# Mutating a minibinder against a bacterial HIT domain-containing protein

The target was a bacterial HIT domain-containing protein: MAELPLDPRLAADCHLLGRLATTRLLLRNDQRLPWFLLVPATAAVEVCDLEPAAQQALWAQVNEVALLVRTLFPVDKLNVAAIGNVVRQLHLHVVGRRHDDYAWPGVVWGLPGAEAYPAAALARIRAAVAAHLGDRFVVAGL

The starting design was an 85-residue minibinder: MKRERYAEVGPNPDAEKLAAEYRKRKGRKELTEEELEEIRDIVIERIKKRFEKKGKEDVELLLAEIIDEPEGVALAYVFSYRKRR

Here is the predicted structure of the unmutated complex.
Amino acid sequence: MAELPLDPRLAADCHLLGRLATTRLLLRNDQRLPWFLLVPATAAVEVCDLEPAAQQALWAQVNEVALLVRTLFPVDKLNVAAIGNVVRQLHLHVVGRRHDDYAWPGVVWGLPGAEAYPAAALARIRAAVAAHLGDRFVVAGL
Amino acid sequence: MKRERYAEVGPNPDAEKLAAEYRKRKGRKELTEEELEEIRDIVIERIKKRFEKKGKEDVELLLAEIIDEPEGVALAYVFSYRKRR
Repeated sequence: MAELPLDPRLAADCHLLGRLATTRLLLRNDQRLPWFLLVPATAAVEVCDLEPAAQQALWAQVNEVALLVRTLFPVDKLNVAAIGNVVRQLHLHVVGRRHDDYAWPGVVWGLPGAEAYPAAALARIRAAVAAHLGDRFVVAGL
Repeated sequence: MKRERYAEVGPNPDAEKLAAEYRKRKGRKELTEEELEEIRDIVIERIKKRFEKKGKEDVELLLAEIIDEPEGVALAYVFSYRKRR
């Protein structure tokens, strides 16, 4: 397993929920929107630099998370992106958007602010995510 | 081999009872983090034993959190297990 440390900014701004295979699943600590990040275990910084099989596996994981977001949260539209202008480590965003959310119809990248999840809300999300993804999802340790 | 997961989040009667006992014994309403963790561990072990008694095999705790909310003490947990054949 190629083990790269998680970028400190991702670690600081997000909760680690667990892994799909070697891809870390994070939740941005901002309860205003369901905002997930997938961080594959790779030194590559662009999706196009991954081997084709790795690209396909990552995209399948993105789709699994996208379906999870639509199932667990009110969602009018999904936003999926790889940006990386600040955090170079490859990560894909999966964001559930609503017509009444704080940025609609604009994008959320680049906007300031965050409202941390209360402990109870985070616990509910951790449990729901683990149940939804099933035994292929390795839950972050206790 | 396929495993099943059980998740529950919300007020937990056993946790609430233990919390009330701790508050009475300590003479205060607020529970420390250590007290909440002790309650969590006791209740989780009871739940695990109930799963085993119902025939769940290879019961594994994946996640447990205890939350002291204004409306009561809540528990969030996930177990993984196999059903008995």

The site comprised an alanine-rich target helix and the loop after it. Every target residue named here lies between Ala119 and Leu142; lower numbers belong to the binder. Three binder strands covered the site, with Val9, Glu65, Ile67, Glu69, Ala76 and Val78 along the helix. Leu62 and Leu63 reached the loop at Val139, while Arg5 hydrogen-bonded to the target backbone at Ala130, Gly134 and Phe137.

All structures and effects on binding were computed predictions, not measurements. Each mutant was compared with its parent, the best design up to that point.

## V78I

With V78I, the binder was predicted to hold the target much less firmly. Val78, on the third strand, had rested against the target's Ala127 and Ala130, whereas the mutant could not be placed reliably. Alanines let a helix approach a sheet closely, so there may have been no room for isoleucine's extra carbon.

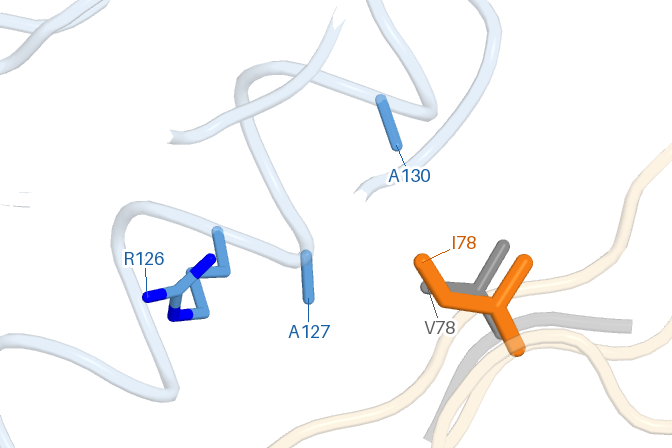
V78I, with the old side chain in gray, the new one in orange, and the target's Arg126, Ala127 and Ala130 in blue. Each close-up shows one of several predicted models, with close polar atoms joined by dashes; the text counts only contacts that most of the models share.

## E65D

E65D was expected to leave complex formation essentially unaffected. The shorter acid, on the second strand, still touched the target's Ala123, suggesting that this contact did not need glutamate's reach. Elsewhere, Leu63 gained contact with Ala127 and Glu69 lost contact with Ala120. The parent was retained.

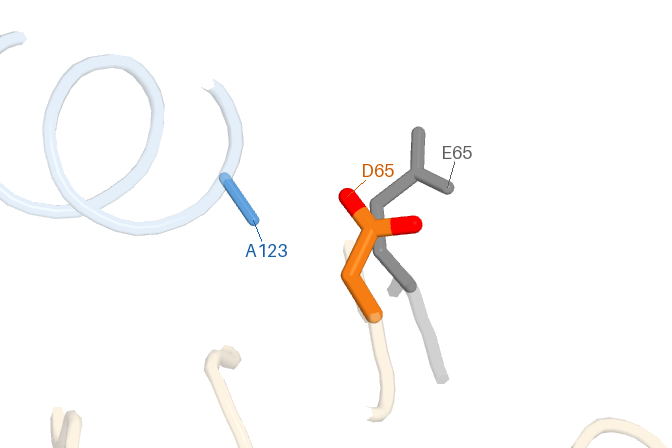
E65D beside the target's Ala123.

## L63V

The predicted effect of L63V was weaker binding. Leu63, on the second strand, had spanned the target's helix and loop by touching Arg126 and Val139. The mutant's placement was uncertain, but valine is shorter and branches nearer the backbone, so it may have fallen short of these partners.

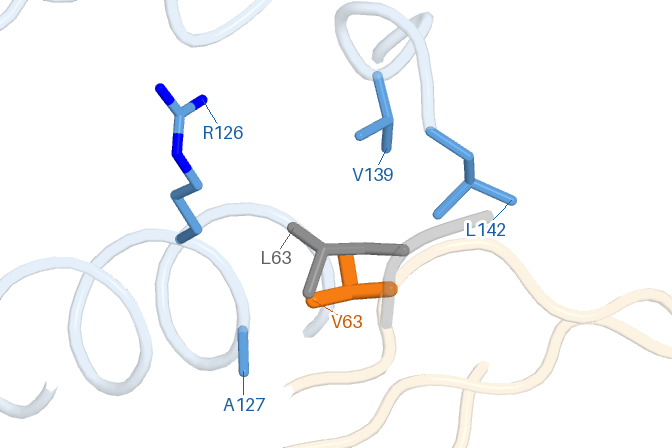
L63V with the target's Arg126, Ala127, Val139 and Leu142.

## L63A

In the model, the L63A mutant looked like a large step backward. No dependable bound arrangement emerged. Cutting leucine back to a methyl group presumably removed most of the surface that had met the target's Arg126 and Val139.

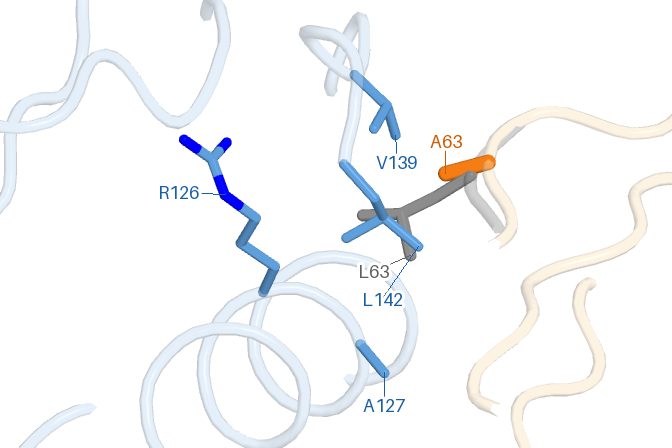
L63A near the target's Arg126, Ala127, Val139 and Leu142.

## E16D

Variant E16D was predicted to preserve affinity. Position 16 lay in the binder's first helix, where neither acid made lasting contact with the target. A conservative change away from the interface plausibly had little to alter, and it was not kept.

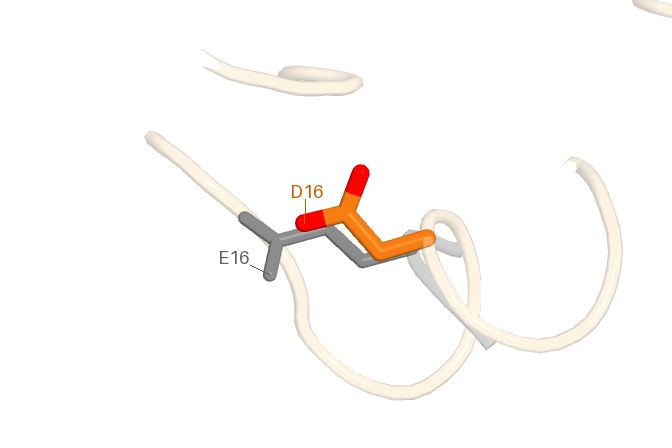
E16D, with no target residue close enough to draw.

## L62E

Relative to the parent, L62E gave a far poorer predicted binder. Leu62, on the second strand, had leaned on the target's Val139, and the mutant had no well-defined docking position. A carboxylate is costly to withdraw from water, and a nonpolar valine probably offered nothing in return.

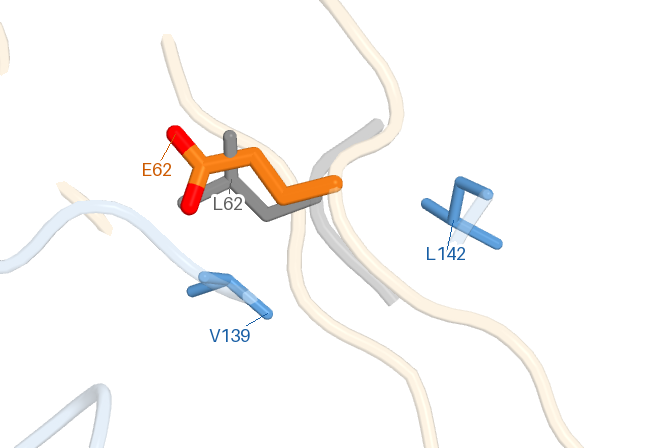
L62E with the target's Val139 and Leu142.

## K2I

With K2I, the binder was predicted to hold the target about as firmly. Neither residue at this binder loop position touched the target consistently. Glu65 lost contact with Ala123, and Glu69 lost both its contact with Ala120 and its salt bridge to Arg124, hinting that these were dispensable. The parent stayed unchanged.

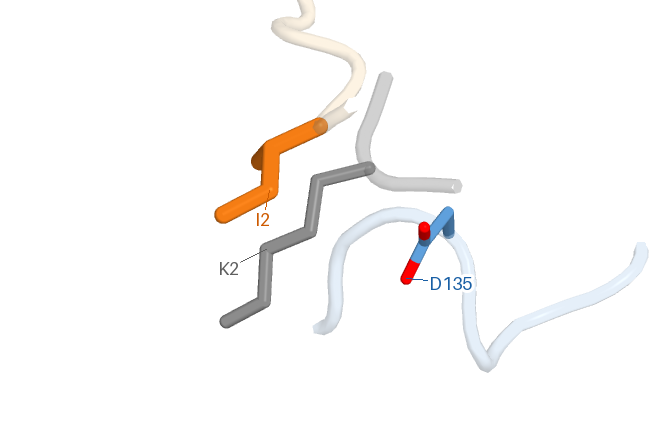
K2I with the target's Asp135.

## L63K

L63K was expected to disfavor complex formation strongly. Leucine had contacted the target's Arg126 and Val139, but the lysine mutant could not be positioned with confidence. Lysine has ample length, so the likelier problem was its positive charge beside Arg126.

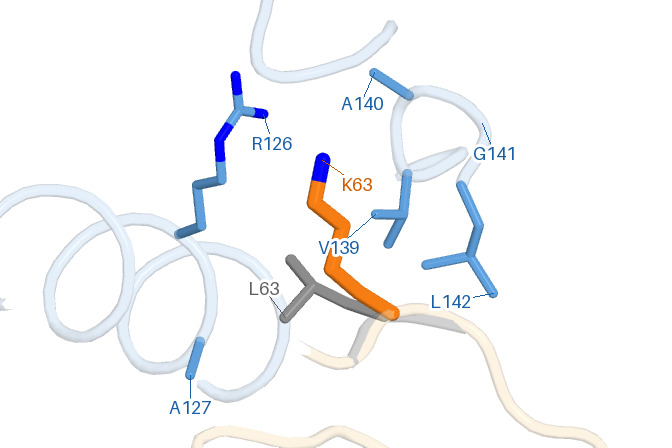
L63K laid onto the parent's pose, with target residues including Arg126, Ala127, Val139 and Leu142.

## E69K

The computed effect of E69K was that binding weakened. Glu69, on the second strand, had touched the target's Ala120 and formed a salt bridge with Arg124; the mutant's binding geometry was unresolved. Because K2I had lost that bridge harmlessly, repulsion between lysine and Arg124 seemed a better explanation than the missing bridge alone.

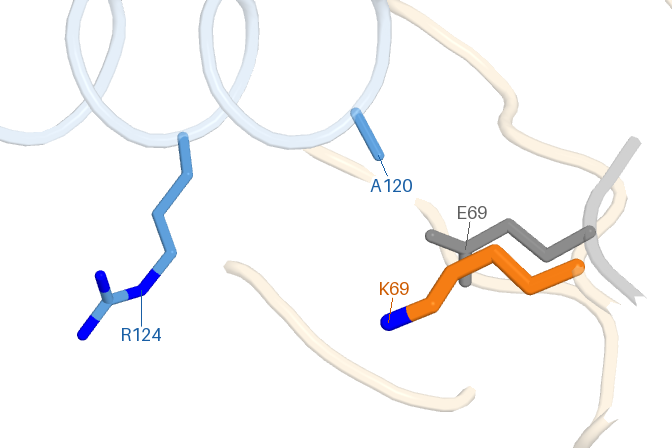
E69K with the target's Ala120 and Arg124.

## L62K

The L62K mutant looked like a major setback for predicted binding. Where leucine had met the target's Val139, lysine yielded no trustworthy complex. Both charges had now fared badly here, which suggested a need for nonpolar contact.

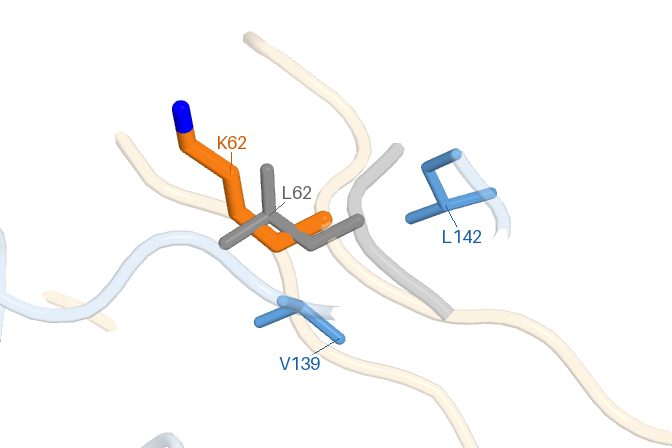
L62K near the target's Val139 and Leu142.

## L63S

Variant L63S was predicted to lower affinity sharply. Its position on the target was uncertain. Small, polar serine probably could not replace leucine's packing against the target's Arg126 and Val139, echoing the result with alanine. The starting design remained the parent.

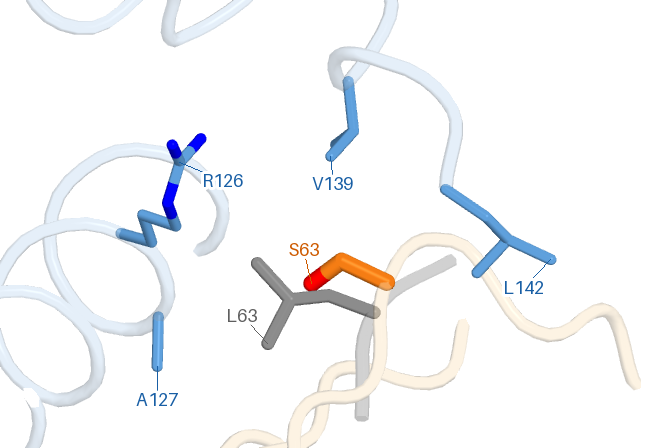
L63S with the target's Arg126, Ala127, Val139 and Leu142.

## A74F

Relative to the parent, A74F made a better predicted binder. Ala74, on the third strand, had made no persistent target contact, whereas phenylalanine reached Ala120 and Arg124, one helical turn apart. An aromatic ring can cover both a methyl group and the flank of an arginine, which probably explained the gain. Ile67 also picked up Ala119, while Glu69 lost its Ala120 contact and Arg124 salt bridge. This mutant became the parent.

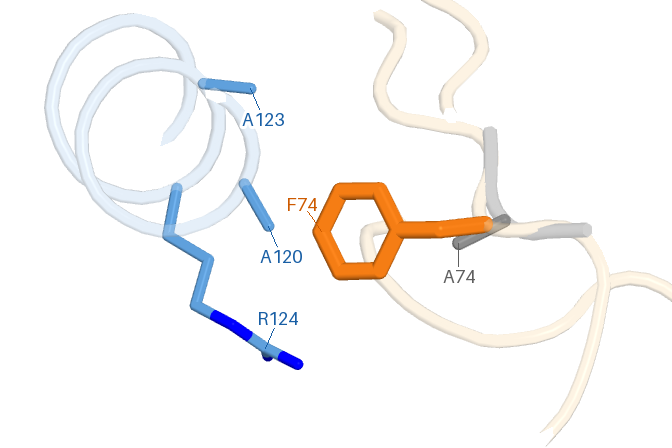
A74F with the target's Ala120, Ala123 and Arg124.

## V9S

With V9S, the binder was predicted to hold the target far more firmly. Val9, on the first strand, had simply rested against the target's Arg124. Serine kept that contact and added a hydrogen bond, so a small hydroxyl-bearing residue may have suited the charged neighbor better. In addition, Arg5 reached Ala131 and Glu65 formed a salt bridge with Arg126, although Ile67 lost Ala120. The benefit may therefore have been spread across the interface. V9S was carried forward alongside A74F.

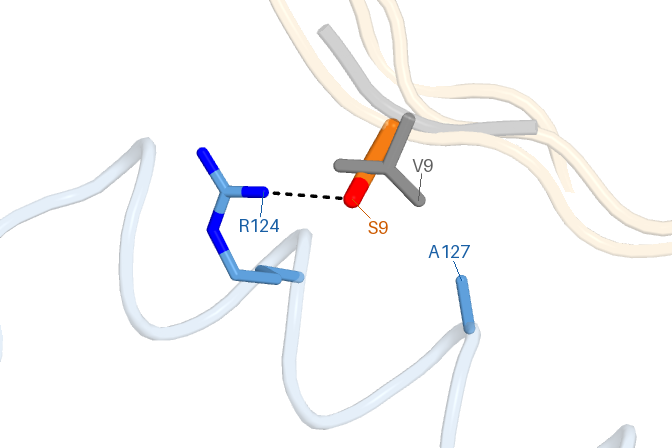
V9S with the target's Arg124 and Ala127.

## L62V

L62V was expected to favor complex formation. Valine preserved leucine's contact with the target's Val139, and its smaller bulk perhaps let the sheet settle against the loop. Ser80 gained a hydrogen bond to Asp135, and Ile67 regained Ala120. Val78 lost Ala130, and the hydrogen bond from Ser9 to Arg124 disappeared, suggesting that this bond was not essential. L62V joined the parent.

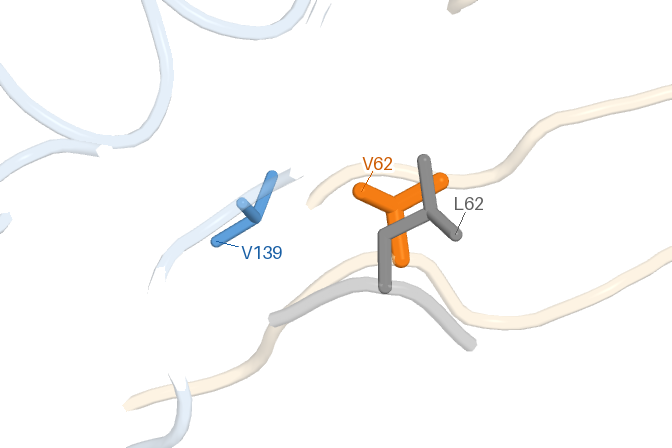
L62V beside the target's Val139.

## L63Q

The predicted effect of L63Q was binding neither stronger nor weaker. In this parent, leucine touched the target's Arg126, Ala127 and Val139. Glutamine kept only Arg126 but hydrogen-bonded to its backbone, while Ser9 recovered its bond to Arg124 and Val78 its contact with Ala130. An uncharged side chain of sufficient reach apparently could trade packing for hydrogen bonding. Leu63 was retained.

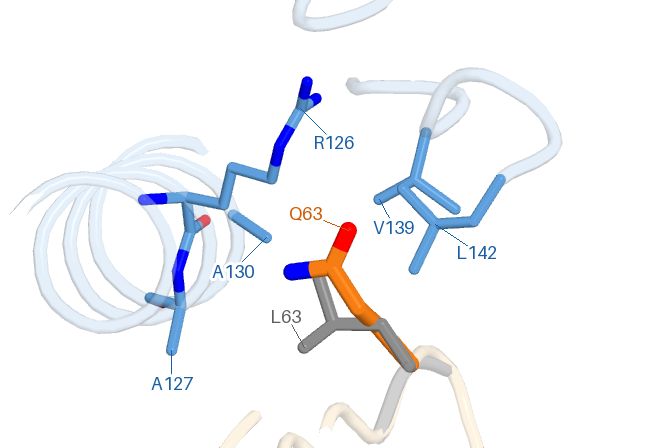
L63Q with the target's Arg126, Ala127, Ala130, Val139 and Leu142.

## V62Y

By prediction, the V62Y mutant looked like a long step backward. Valine had sat against the target's Val139, whereas tyrosine only grazed Val139 and Leu142. Ser80 lost its hydrogen bond to Asp135, although Phe74 gained Ala123. The ring was probably too bulky to seat against the loop, and Val62 stayed.

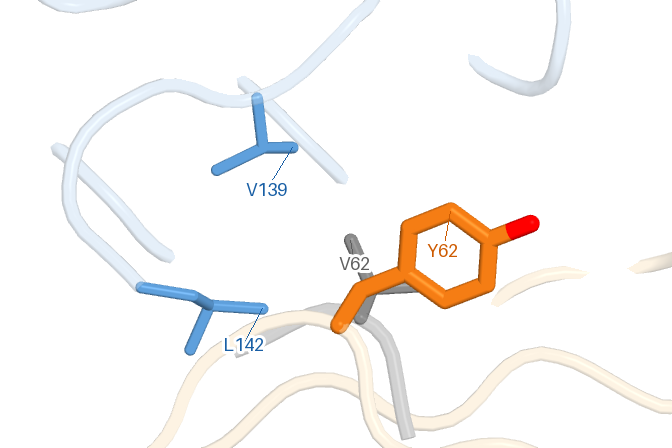
V62Y with the target's Val139 and Leu142.

## Y77Q

Variant Y77Q was predicted to leave affinity about the same. Tyrosine and glutamine alike merely brushed the target's Ala127. Side chains alternate sides along a strand, so this third-strand position probably faced away from the surface that Ala76 and Val78 presented. The mutation was not adopted.

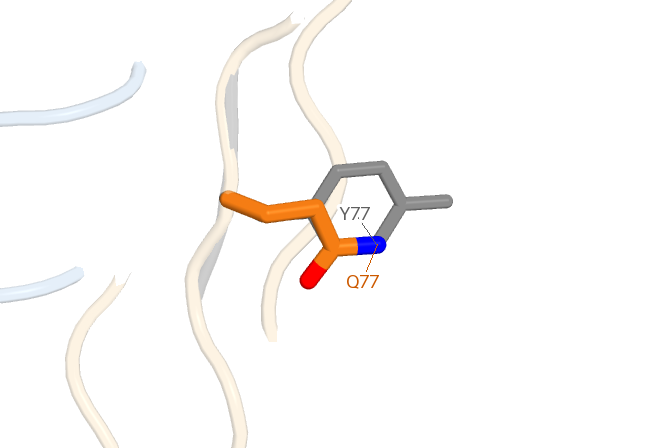
Y77Q, with no target residue near enough to draw.

## A74F+V9S+L62V

The best design carried A74F+V9S+L62V and was predicted to bind far better than the starting design, through a confidently modelled interface.

Its sequence was: MKRERYAESGPNPDAEKLAAEYRKRKGRKELTEEELEEIRDIVIERIKKRFEKKGKEDVELVLAEIIDEPEGVFLAYVFSYRKRR

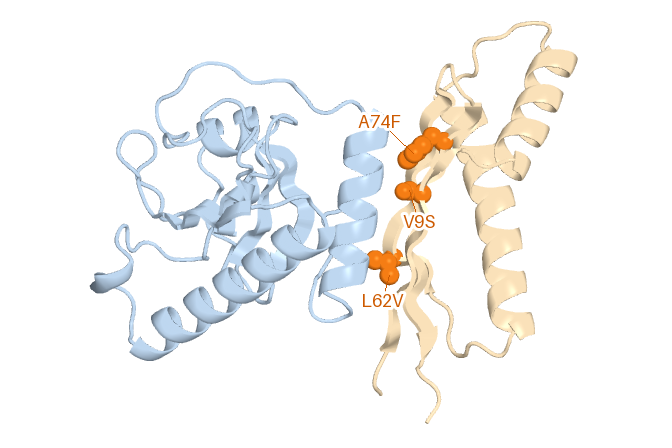
The final complex, with the target pale blue, the binder pale orange, and the side chains introduced by A74F+V9S+L62V as orange spheres.

## What this target wanted from a binder

The predictions favored a sheet fitted closely to the target's helical alanines: Ile67 against Ala119 and Ala120, Ala76 against Ala123, and Ala7 and Val78 against Ala127. Extra bulk helped at position 74, where phenylalanine reached Ala120 and Arg124, while small, polar serine was preferred to valine at position 9, also beside Arg124.

Toward the target's loop, they favored a compact nonpolar residue at position 62 against Val139, and an uncharged residue with reach, leucine or glutamine, at position 63 against Arg126. Arg5 hydrogen-bonded to the target backbone and, with Ser80, engaged Asp135, although neither position was tested by mutation.

The predictions argued against charge or a bulky ring at position 62, short side chains or lysine at 63, a positive charge at 69 near the target's Arg124, and even the small enlargement from valine to isoleucine at 78.